# Reshaping an antibody against arsenate reductase

The binder covers a patch of Paraburkholderia arsenate reductase formed by a loop near the N-terminus, the helix that follows it, neighbouring loops and a short helix near the C-terminus. Arginine and lysine make much of this surface positive, with a few glutamates and nonpolar residues alongside.

Target sequence: MITIYHNPRCSKSRAACELITTTYNSTNEATEIVEYLKHPLTVEQLKQLNAQLGCTVHEMIRDTEAEYKELQLSDLALTDTQLYEALANHPILLQRPIVVRNGRAVIGRPPENVAALFA

Starting antibody Fv: VH: EVQLVESGGGLVQPGGSLRLSCAASEITFRGYLLRWVRQAPGKGLEWVSDIWASGLTDYADSVKGRFSISRDNSKNTMYLQMSDLRAEDTAVYYCARINLLSKTYSAVWGQGTTVTVSS VL: DIQMTQSPASLSASVGDRVTISCQASQDVEDVLNWYQHKPGRAPKLLIFDASNLYTGVPSRFSGSGSGTHFTLTISSLQPEDIATYYCLQHDLIPLTFGGGTKVEIK

In silico complex, binder last:
């Protein structure tokens, strides 16, 4: 199962999907597209996704969004729980795309990063 | 030097139809994003439409429902079928081949073809 | 839709001058912004891709910076061949949108 946390209006998200469908998913493994802006992830789902990514919570957050400044998410005193709550309540903050395969995840920025899931 | 050549421009009456072609020589379209951009007299550049390697298409709101982009990779050609043409569609139309991947980023442009919509 | 606002709409400068053009996005586009040079009767020419990367074959006097909503194109030493209109393009979110352009002239 391949899961893609996707924004269909986003060119980088589109490019990652294109690479998977045209280049990497040659065996036609089942693929699930999650439009996370319509179906926001819960805190528990975000924690699981972070574990699959193996990165800091900050690396999952789009620091150029207006909400990032408004919620003062650059404050290093914020706990991981507070960051997950911000992502759950403000799904626009989630970096995209995120691709999950076989319990591993990558952020497809640049889109070429998805190749690591098929090595 | 690599070249894209647009053709099919001309004078057409309002409500008419026209098909633009963009042919590549010495380079291939297969696997690349293809794009139409236009410039009306005295105006700036305007994105018109994209077609992705998978065949997925996107359109500017101003042309949605009236224009149809397509590609024939075996002929190294893409097309823009324009219907229900209006005076505001008068422009020079440029085609482009785009690779969005960061390590091999490229943009190759044609010289343009002129469409004039007038009674 | 993301509105792109360029400033100034036009400028006039001398050969050798440092020129700076700005582009403001109405929403975050990260670094997914390109700069194009367009001369009358010619195809558009890519200068900078994804905010700051110089495209192959473009003179090093061109540079780009910015992220999120505010971006700049800089020409460190204006040359006669740089007379053109310059456009930013956000290509992060569909529909793609160009700025209104900045016309650069030599005085």
């Amino acid at each position: 199962m391949i899961t893609i946390y996707h924004n269909p209006r986003c060119s980088k998200s589109r490019a990652a999907c294109e690479l998977i469908t045209t280049t990497y998913n040659s065996t036609n493994e089942a693929t699930e597209i999650v439009e996370y802006l319509k179906h926001p992830l819960t805190v528990e789902q975000l924690k699981q996704l972070n574990a699959q990514l193996g990165c800091t919570v900050h690396e999952m957050i789009r620091d150029t969004e207006a909400e990032y400044k408004e919620l003062q998410l650059s404050d290093l005193a914020l706990t991981d729980t507070q960051l997950y709550e911000a992502l759950a309540n403000h799904p626009i903050l989630l970096q995209r795309p995120i691709v999950v395969r076989n319990g591993r995840a990558v952020i497809g920025r640049p889109p070429e990063n998805v190749a690591a899931l098929f090595a | 030097e690599v070249q894209l050549v647009e053709s099919g421009g001309g004078l057409v009456q309002p409500g008419g139809s026209l098909r633009l072609s963009c042919a590549a020589s010495e380079i291939t379209f297969r696997g690349y994003l293809l794009r139409w951009v236009r410039q009306a007299p005295g105006k700036g550049l305007e994105w018109v439409s994209d077609i992705w390697a998978s065949g997925l298409t996107d359109y500017a709101d101003s042309v949605k429902g009236r224009f149809s982009i397509s590609r024939d990779n075996s002929k190294n050609t893409m097309y823009l079928q324009m219907s229900d043409l209006r005076a505001e569609d008068t422009a020079v139309y440029y085609c482009a081949r785009i690779n969005l991947l960061s390590k091999t980023y490229s943009a190759v442009w044609g010289q343009g073809t002129t469409v004039t919509v007038s009674s | 839709d993301i509105q792109m606002t360029q400033s100034p709409a036009s400028l006039s400068a001398s050969v050798g001058d440092r020129v700076t053009i700005s582009c403001q996005a109405s929403q975050d586009v990260e670094d997914v912004l390109n700069w194009y040079q367009h001369k009358p009767g010619r195809a558009p020419k890519l200068l900078i891709f994804d905010a700051s990367n110089l495209y192959t074959g473009v003179p090093s006097r061109f540079s780009g910076s910015g992220s999120g909503t505010h971006f700049t194109l800089t020409i460190s030493s204006l040359q006669p061949e740089d007379i053109a209109t310059y456009y930013c393009l956000q290509h992060d979110l569909i529909p793609l949108t160009f700025g209104g352009g900045t016309k650069v002239e030599i005085k």

Every structure and outcome here is a computed prediction, untested by experiment. Residues are numbered sequentially along each chain, without an antibody numbering scheme.

At the start, the heavy chain meets the target's R14, A15, E18, L19 and E112. The light chain follows target R9 to K12 and sets acidic side chains against target K12, R62, R96 and R109. Each candidate is compared with the parent, the best design so far.

## Light-chain L93S

What happens to binding if we go with light-chain L93S?

Prediction: It gets weaker. Leucine rests against the target's R9 and C10, whereas serine only grazes R9. Light-chain D92 also loses its salt bridge to target R109. Serine is probably too small to support this loop, and the parent stays.

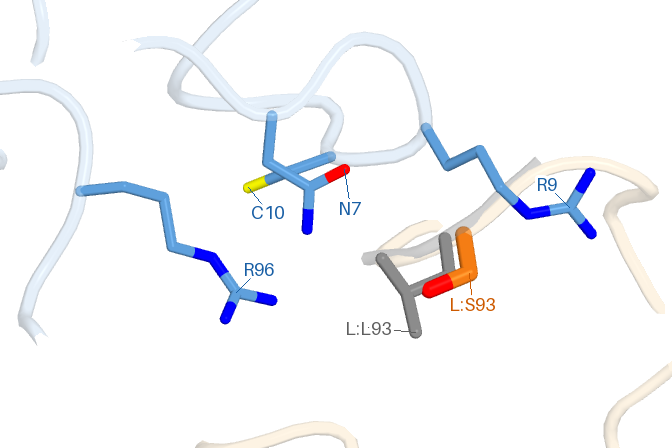
Light-chain L93S near target R9 and C10, with the old side chain gray, the new one orange and target residues blue. The close-ups each come from a single predicted structure, whose polar contacts are dashed; some don't hold up in repeat predictions, and the text doesn't count them.

## Heavy-chain D58M and light-chain D92Y

What's the verdict on heavy-chain D58M with light-chain D92Y?

Prediction: Strongly unfavourable, with much weaker binding. In the parent, heavy-chain D58 forms a salt bridge with target R14, and light-chain D92 with target R96 and R109. Neither replacement is charged, and no reliable bound structure emerges. Either mutation could be responsible, and both are dropped.

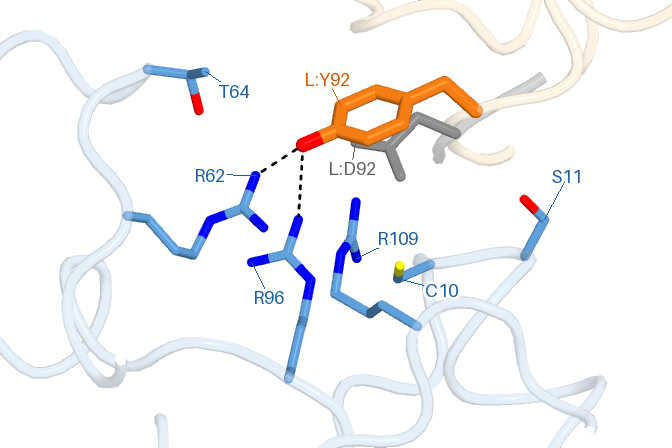
Light-chain D92Y with target S11, R96 and R109.

## Light-chain E30D

How does light-chain E30D change binding?

Prediction: It boosts binding. Aspartate keeps the salt bridges to target R62 and R109, while giving up glutamate's packing against R62 and its hydrogen bond to target Q95. The shorter side chain may hold the same charge in place with less flexibility. This candidate becomes the parent.

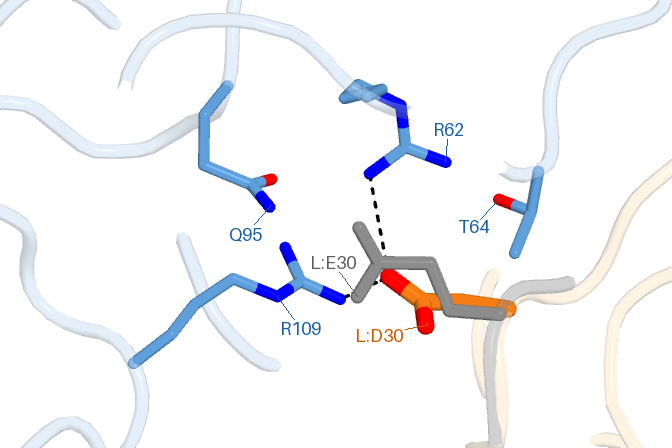
Light-chain E30D with target R62, Q95 and R109.

## Light-chain H91D and I94P

If you tried light-chain H91D and I94P, what would you anticipate for binding?

Prediction: A decline. Light-chain residue 91 keeps its backbone hydrogen bond to target S11. Proline has no backbone NH, however, and the backbone-to-backbone bond from light-chain 94 to target R9 disappears. Light-chain D92 also loses its salt bridges to target R96 and R109. These losses may explain the result, and the parent is retained.

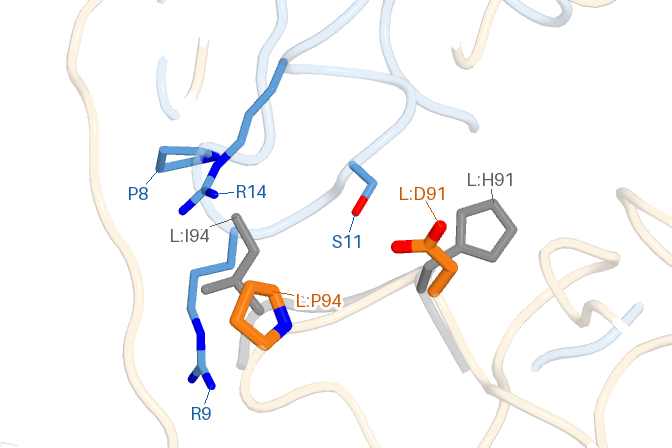
Light-chain H91D and I94P with target R9 and S11.

## Light-chain H91N and D92H

What happens to binding with light-chain H91N and D92H?

Prediction: It improves. Both positions keep their backbone bonds to target S11. Histidine trades the aspartate's salt bridges for hydrogen bonds to target R62 and R96, while heavy-chain L100 gains contact with target K12 and A15. A negative charge at light-chain 92 thus appears dispensable. Both mutations carry forward and share the credit.

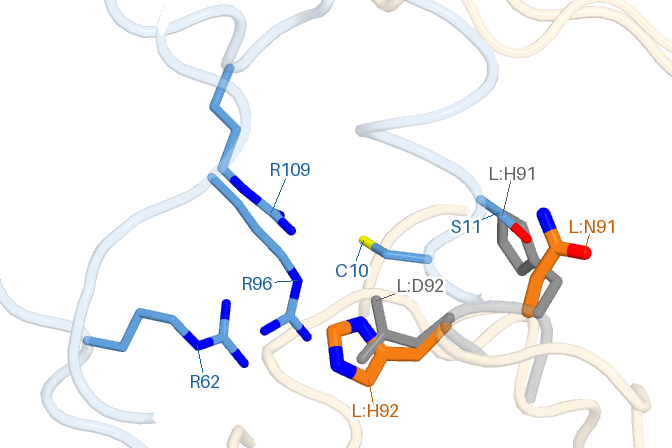
Light-chain H91N and D92H with target S11, R62 and R96.

## Light-chain N91D and I94P

What's the verdict on light-chain N91D with I94P?

Prediction: Unfavourable, with weaker binding. The bond from light-chain 91 to target S11 survives, but proline again removes the backbone pairing with target R9, along with isoleucine's packing there. Proline is the likelier cause, though it is never tested apart from the aspartate. The parent stays.

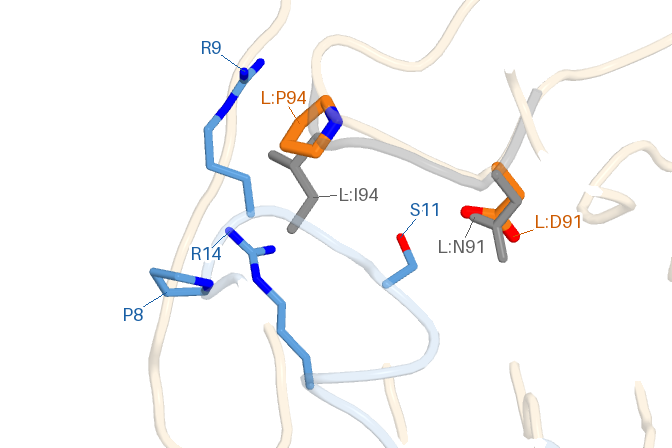
Light-chain N91D and I94P with target R9 and S11.

## Heavy-chain L56S and L101K

How do heavy-chain L56S and L101K change binding?

Prediction: They strengthen it. Serine replaces leucine's nonpolar contact with target R14 by a hydrogen bond. Lysine still lies against target L19 and shifts from P111 to E112, where its charge may be welcome, although no salt bridge appears. Nearby, heavy-chain L100 reaches target L19, and heavy-chain S102 turns its side-chain hydrogen bond from target E112 to K12. Both mutations enter the parent, their separate effects unknown.

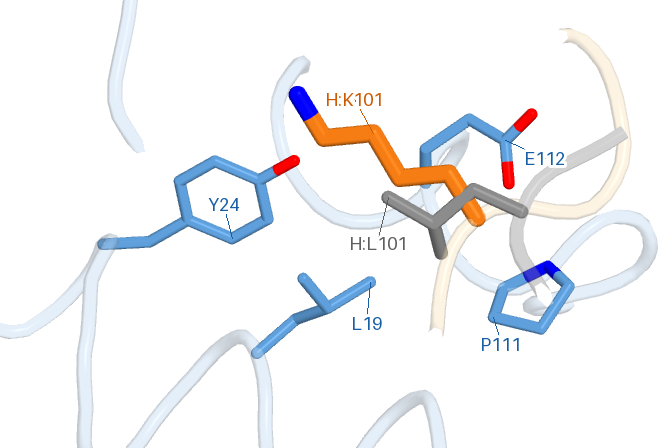
Heavy-chain L101K with target L19, P111 and E112.

## Heavy-chain K103R and light-chain D30T

What would you anticipate from heavy-chain K103R with light-chain D30T?

Prediction: A decline in binding. Arginine keeps lysine's contacts and adds a salt bridge to target E112 and a hydrogen bond to target N113. Threonine, though, only brushes target R62 and R109, where aspartate forms salt bridges. That loss plausibly outweighs any gain, and neither mutation is kept.

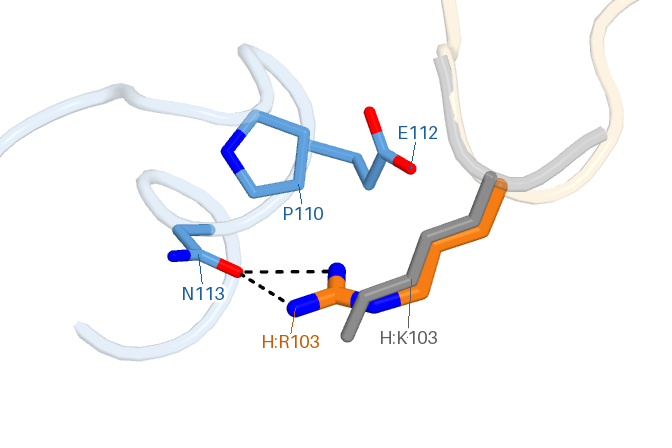
Heavy-chain K103R with target P110, E112 and N113.

## Light-chain D30N and L93W

What happens to binding if we go with light-chain D30N and L93W?

Prediction: It gets much weaker. Asparagine has aspartate's shape without its charge, and the salt bridges to target R62 and R109 vanish. Tryptophan touches target R9 but loses leucine's contact with C10, and light-chain H92 lets go of target R62. Lost charge and poor fit may both contribute. The parent stands.

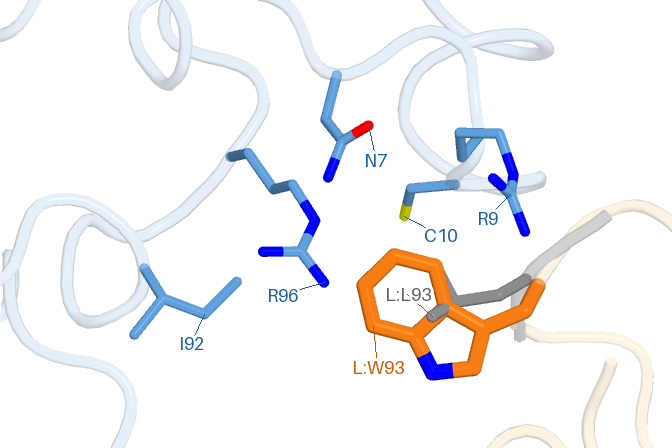
Light-chain L93W with target R9, C10 and R96.

## Heavy-chain S102L and light-chain I94V

What's the verdict on heavy-chain S102L with light-chain I94V?

Prediction: Strongly unfavourable for binding. Leucine cannot make serine's hydrogen bond to target K12, and it lies against target P110, which heavy-chain K103 no longer touches. Valine preserves the backbone bonds to target R9 but falls short of R14. Either change could matter, and both are set aside.

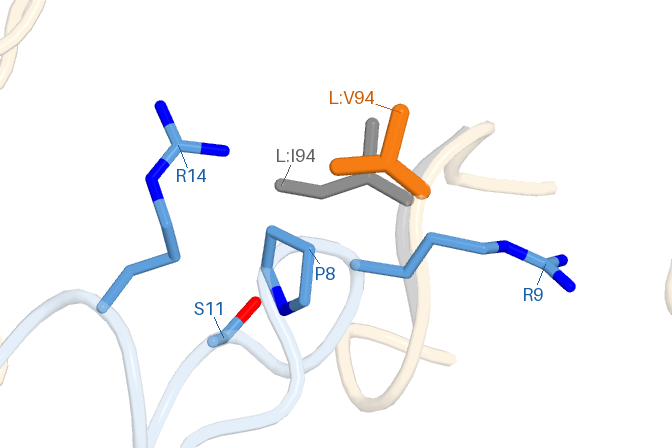
Light-chain I94V with target R9 and R14.

## Heavy-chain S54Y and light-chain D28T

Briefly, how do heavy-chain S54Y and light-chain D28T change binding?

Prediction: They erode it severely. Tyrosine reaches target T21 and T22 but gives up serine's side-chain hydrogen bond to E18. Threonine removes a negative charge near target E65, yet also loses the salt bridge to R62 and the hydrogen bond to T64. Heavy-chain L100 slips off target A15 and L19 too. The new packing seems poor compensation, and the parent stays.

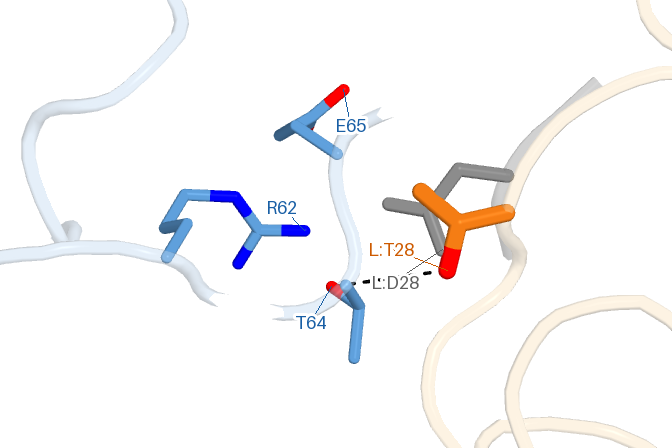
Light-chain D28T with target R62, T64 and E65.

## Light-chain D50I

If you tried light-chain D50I, what would you anticipate for binding?

Prediction: A steep decline. Aspartate forms a salt bridge with target K12, and with isoleucine the antibody cannot be placed reliably on the target. As this is the only mutation, it suggests that K12 needs its acidic partner. Light-chain D50 stays.

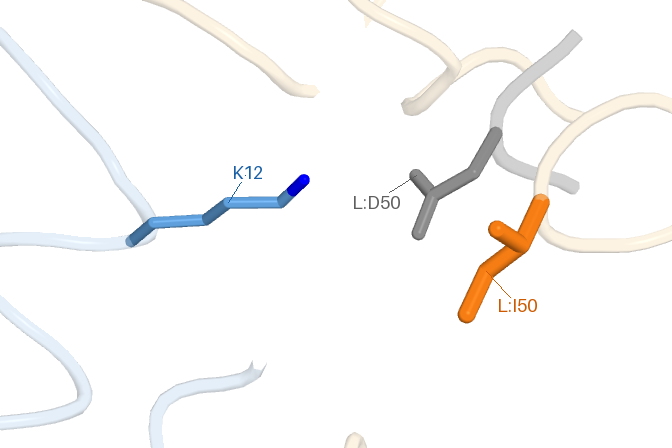
Light-chain D50I with target K12.

## Heavy-chain S54I and light-chain D30L

What happens to binding with heavy-chain S54I and light-chain D30L?

Prediction: It gets far weaker. These nonpolar side chains can supply neither serine's hydrogen bond to target E18 nor aspartate's salt bridges to target R62 and R109. No dependable complex is modelled, so the actual contact changes are unknown. The parent is unchanged.

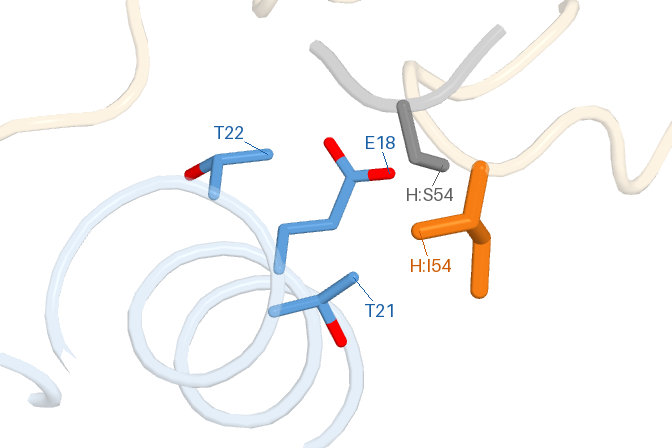
Heavy-chain S54I with target E18, T21 and T22.

## Heavy-chain K101Y and light-chain I94V

What's the verdict on heavy-chain K101Y with light-chain I94V?

Prediction: Unfavourable, with weaker binding. Tyrosine adds a hydrogen bond to the backbone of target A15 and packs more widely. However, heavy-chain L100 loses target A15 and L19, and heavy-chain S102 loses target K12. Valine gives up packing against target R9 and R14. The ring may gain contacts at its neighbours' expense, though valine could also be the cause. Neither is adopted.

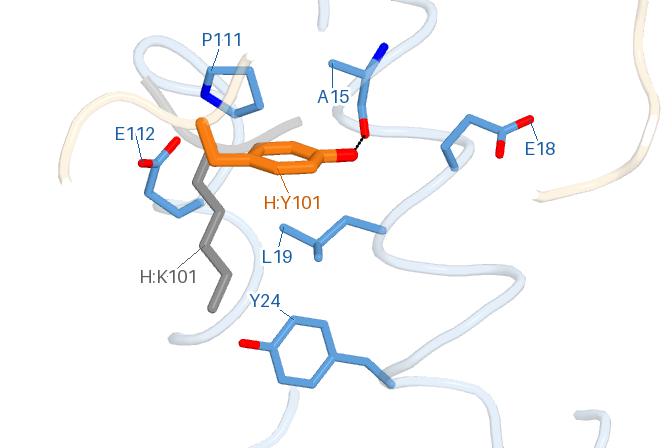
Heavy-chain K101Y with target A15, L19, P111 and E112.

## Heavy-chain S102R

How does heavy-chain S102R change binding?

Prediction: It weakens binding sharply. The backbone bond to target E112 remains, but serine's hydrogen bond to target K12 gives way to two positive charges close together. Heavy-chain K103 also loses its packing against target P110 and E112. Repulsion and bulk probably both count, so serine stays.

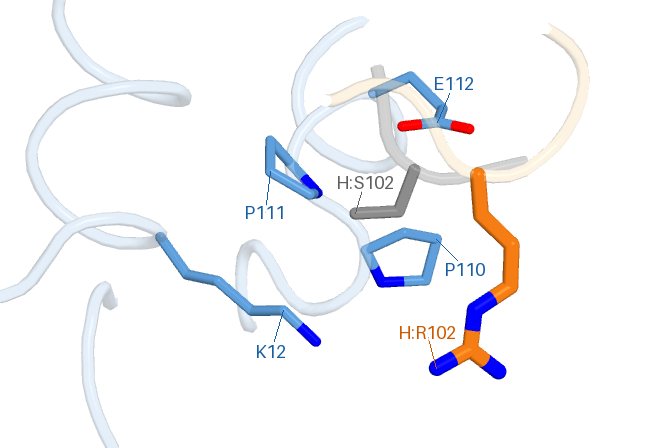
Heavy-chain S102R with target K12, P110 and E112.

## Heavy-chain L100Y

What would you anticipate for binding from heavy-chain L100Y?

Prediction: A large decline. Tyrosine touches the same target residues as leucine, A15, E18 and L19, so its own contacts do not explain the result. Elsewhere, heavy-chain K103 loses packing against target P110 and E112, and light-chain H92 loses target R62. The larger ring may nudge the antibody out of position. Leucine is retained.

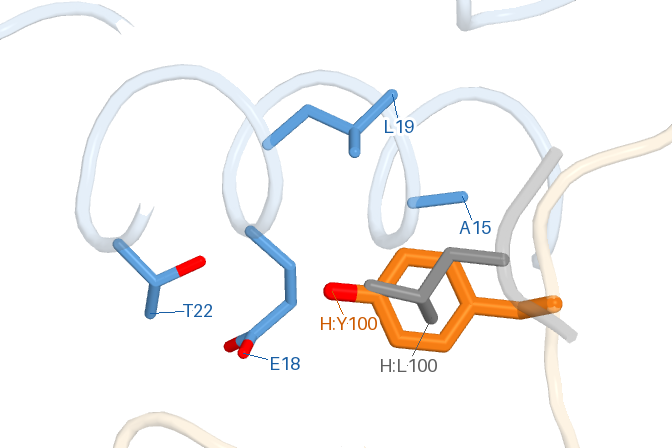
Heavy-chain L100Y with target A15, E18 and L19.

## Light-chain D30G and V32A

What happens to binding if we go with light-chain D30G and V32A?

Prediction: It gets much weaker, and no trustworthy bound arrangement is found. Glycine removes the carboxylate that pairs with target R62 and R109, while alanine trims the side chain resting against target K12. Both could cost support, and the parent stays.

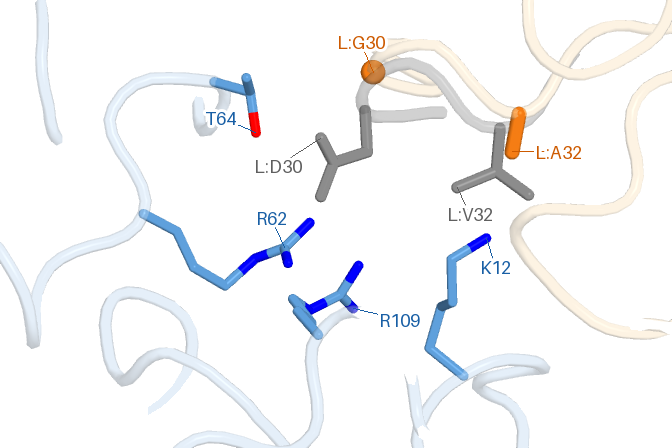
Light-chain D30G and V32A with target K12, R62 and R109.

## The resulting design

The best design overall carries heavy-chain L56S and L101K with light-chain E30D, H91N and D92H. It is predicted to bind far better than the starting antibody, and its interface is modelled with confidence.

Final antibody Fv: VH: EVQLVESGGGLVQPGGSLRLSCAASEITFRGYLLRWVRQAPGKGLEWVSDIWASGSTDYADSVKGRFSISRDNSKNTMYLQMSDLRAEDTAVYYCARINLKSKTYSAVWGQGTTVTVSS VL: DIQMTQSPASLSASVGDRVTISCQASQDVDDVLNWYQHKPGRAPKLLIFDASNLYTGVPSRFSGSGSGTHFTLTISSLQPEDIATYYCLQNHLIPLTFGGGTKVEIK

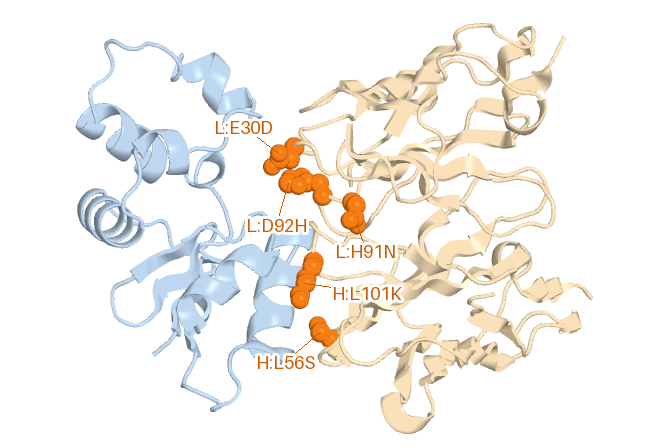
The final complex, with the target pale blue, the binder pale orange and side chains that differ from the start as orange spheres.

## What this target wants from a binder

The predictions favor well-placed acidic side chains against the target's positive surface. Single mutations support aspartate at light-chain 50, facing target K12, and aspartate over glutamate at light-chain 30, between target R62 and R109. Paired mutations are consistent with keeping light-chain D28 for target R62 and heavy-chain D58 for target R14. Extra acidity is not always favored: light-chain N91 with H92 serves well beside target S11, R62 and R96.

Small hydroxyl side chains suit heavy-chain 54, 56 and 102, which hydrogen-bond to target E18, R14 and K12 respectively. Medium-sized nonpolar ones suit heavy-chain 100, against target A15 and L19, and light-chain 93 and 94, along target R9. Heavy-chain W52 covers the target helix, though it is never varied, while heavy-chain K101 and K103 lie beside target E112.

The predictions argue against neutralising light-chain 30 or 50, bringing positive charge near target K12, shrinking light-chain 93, or enlarging heavy-chain 100 or 102. Proline at light-chain 94 is also suspect, because it breaks the backbone pairing with target R9. A new contact is favored only if it does not cost the salt bridges and packing that matter more.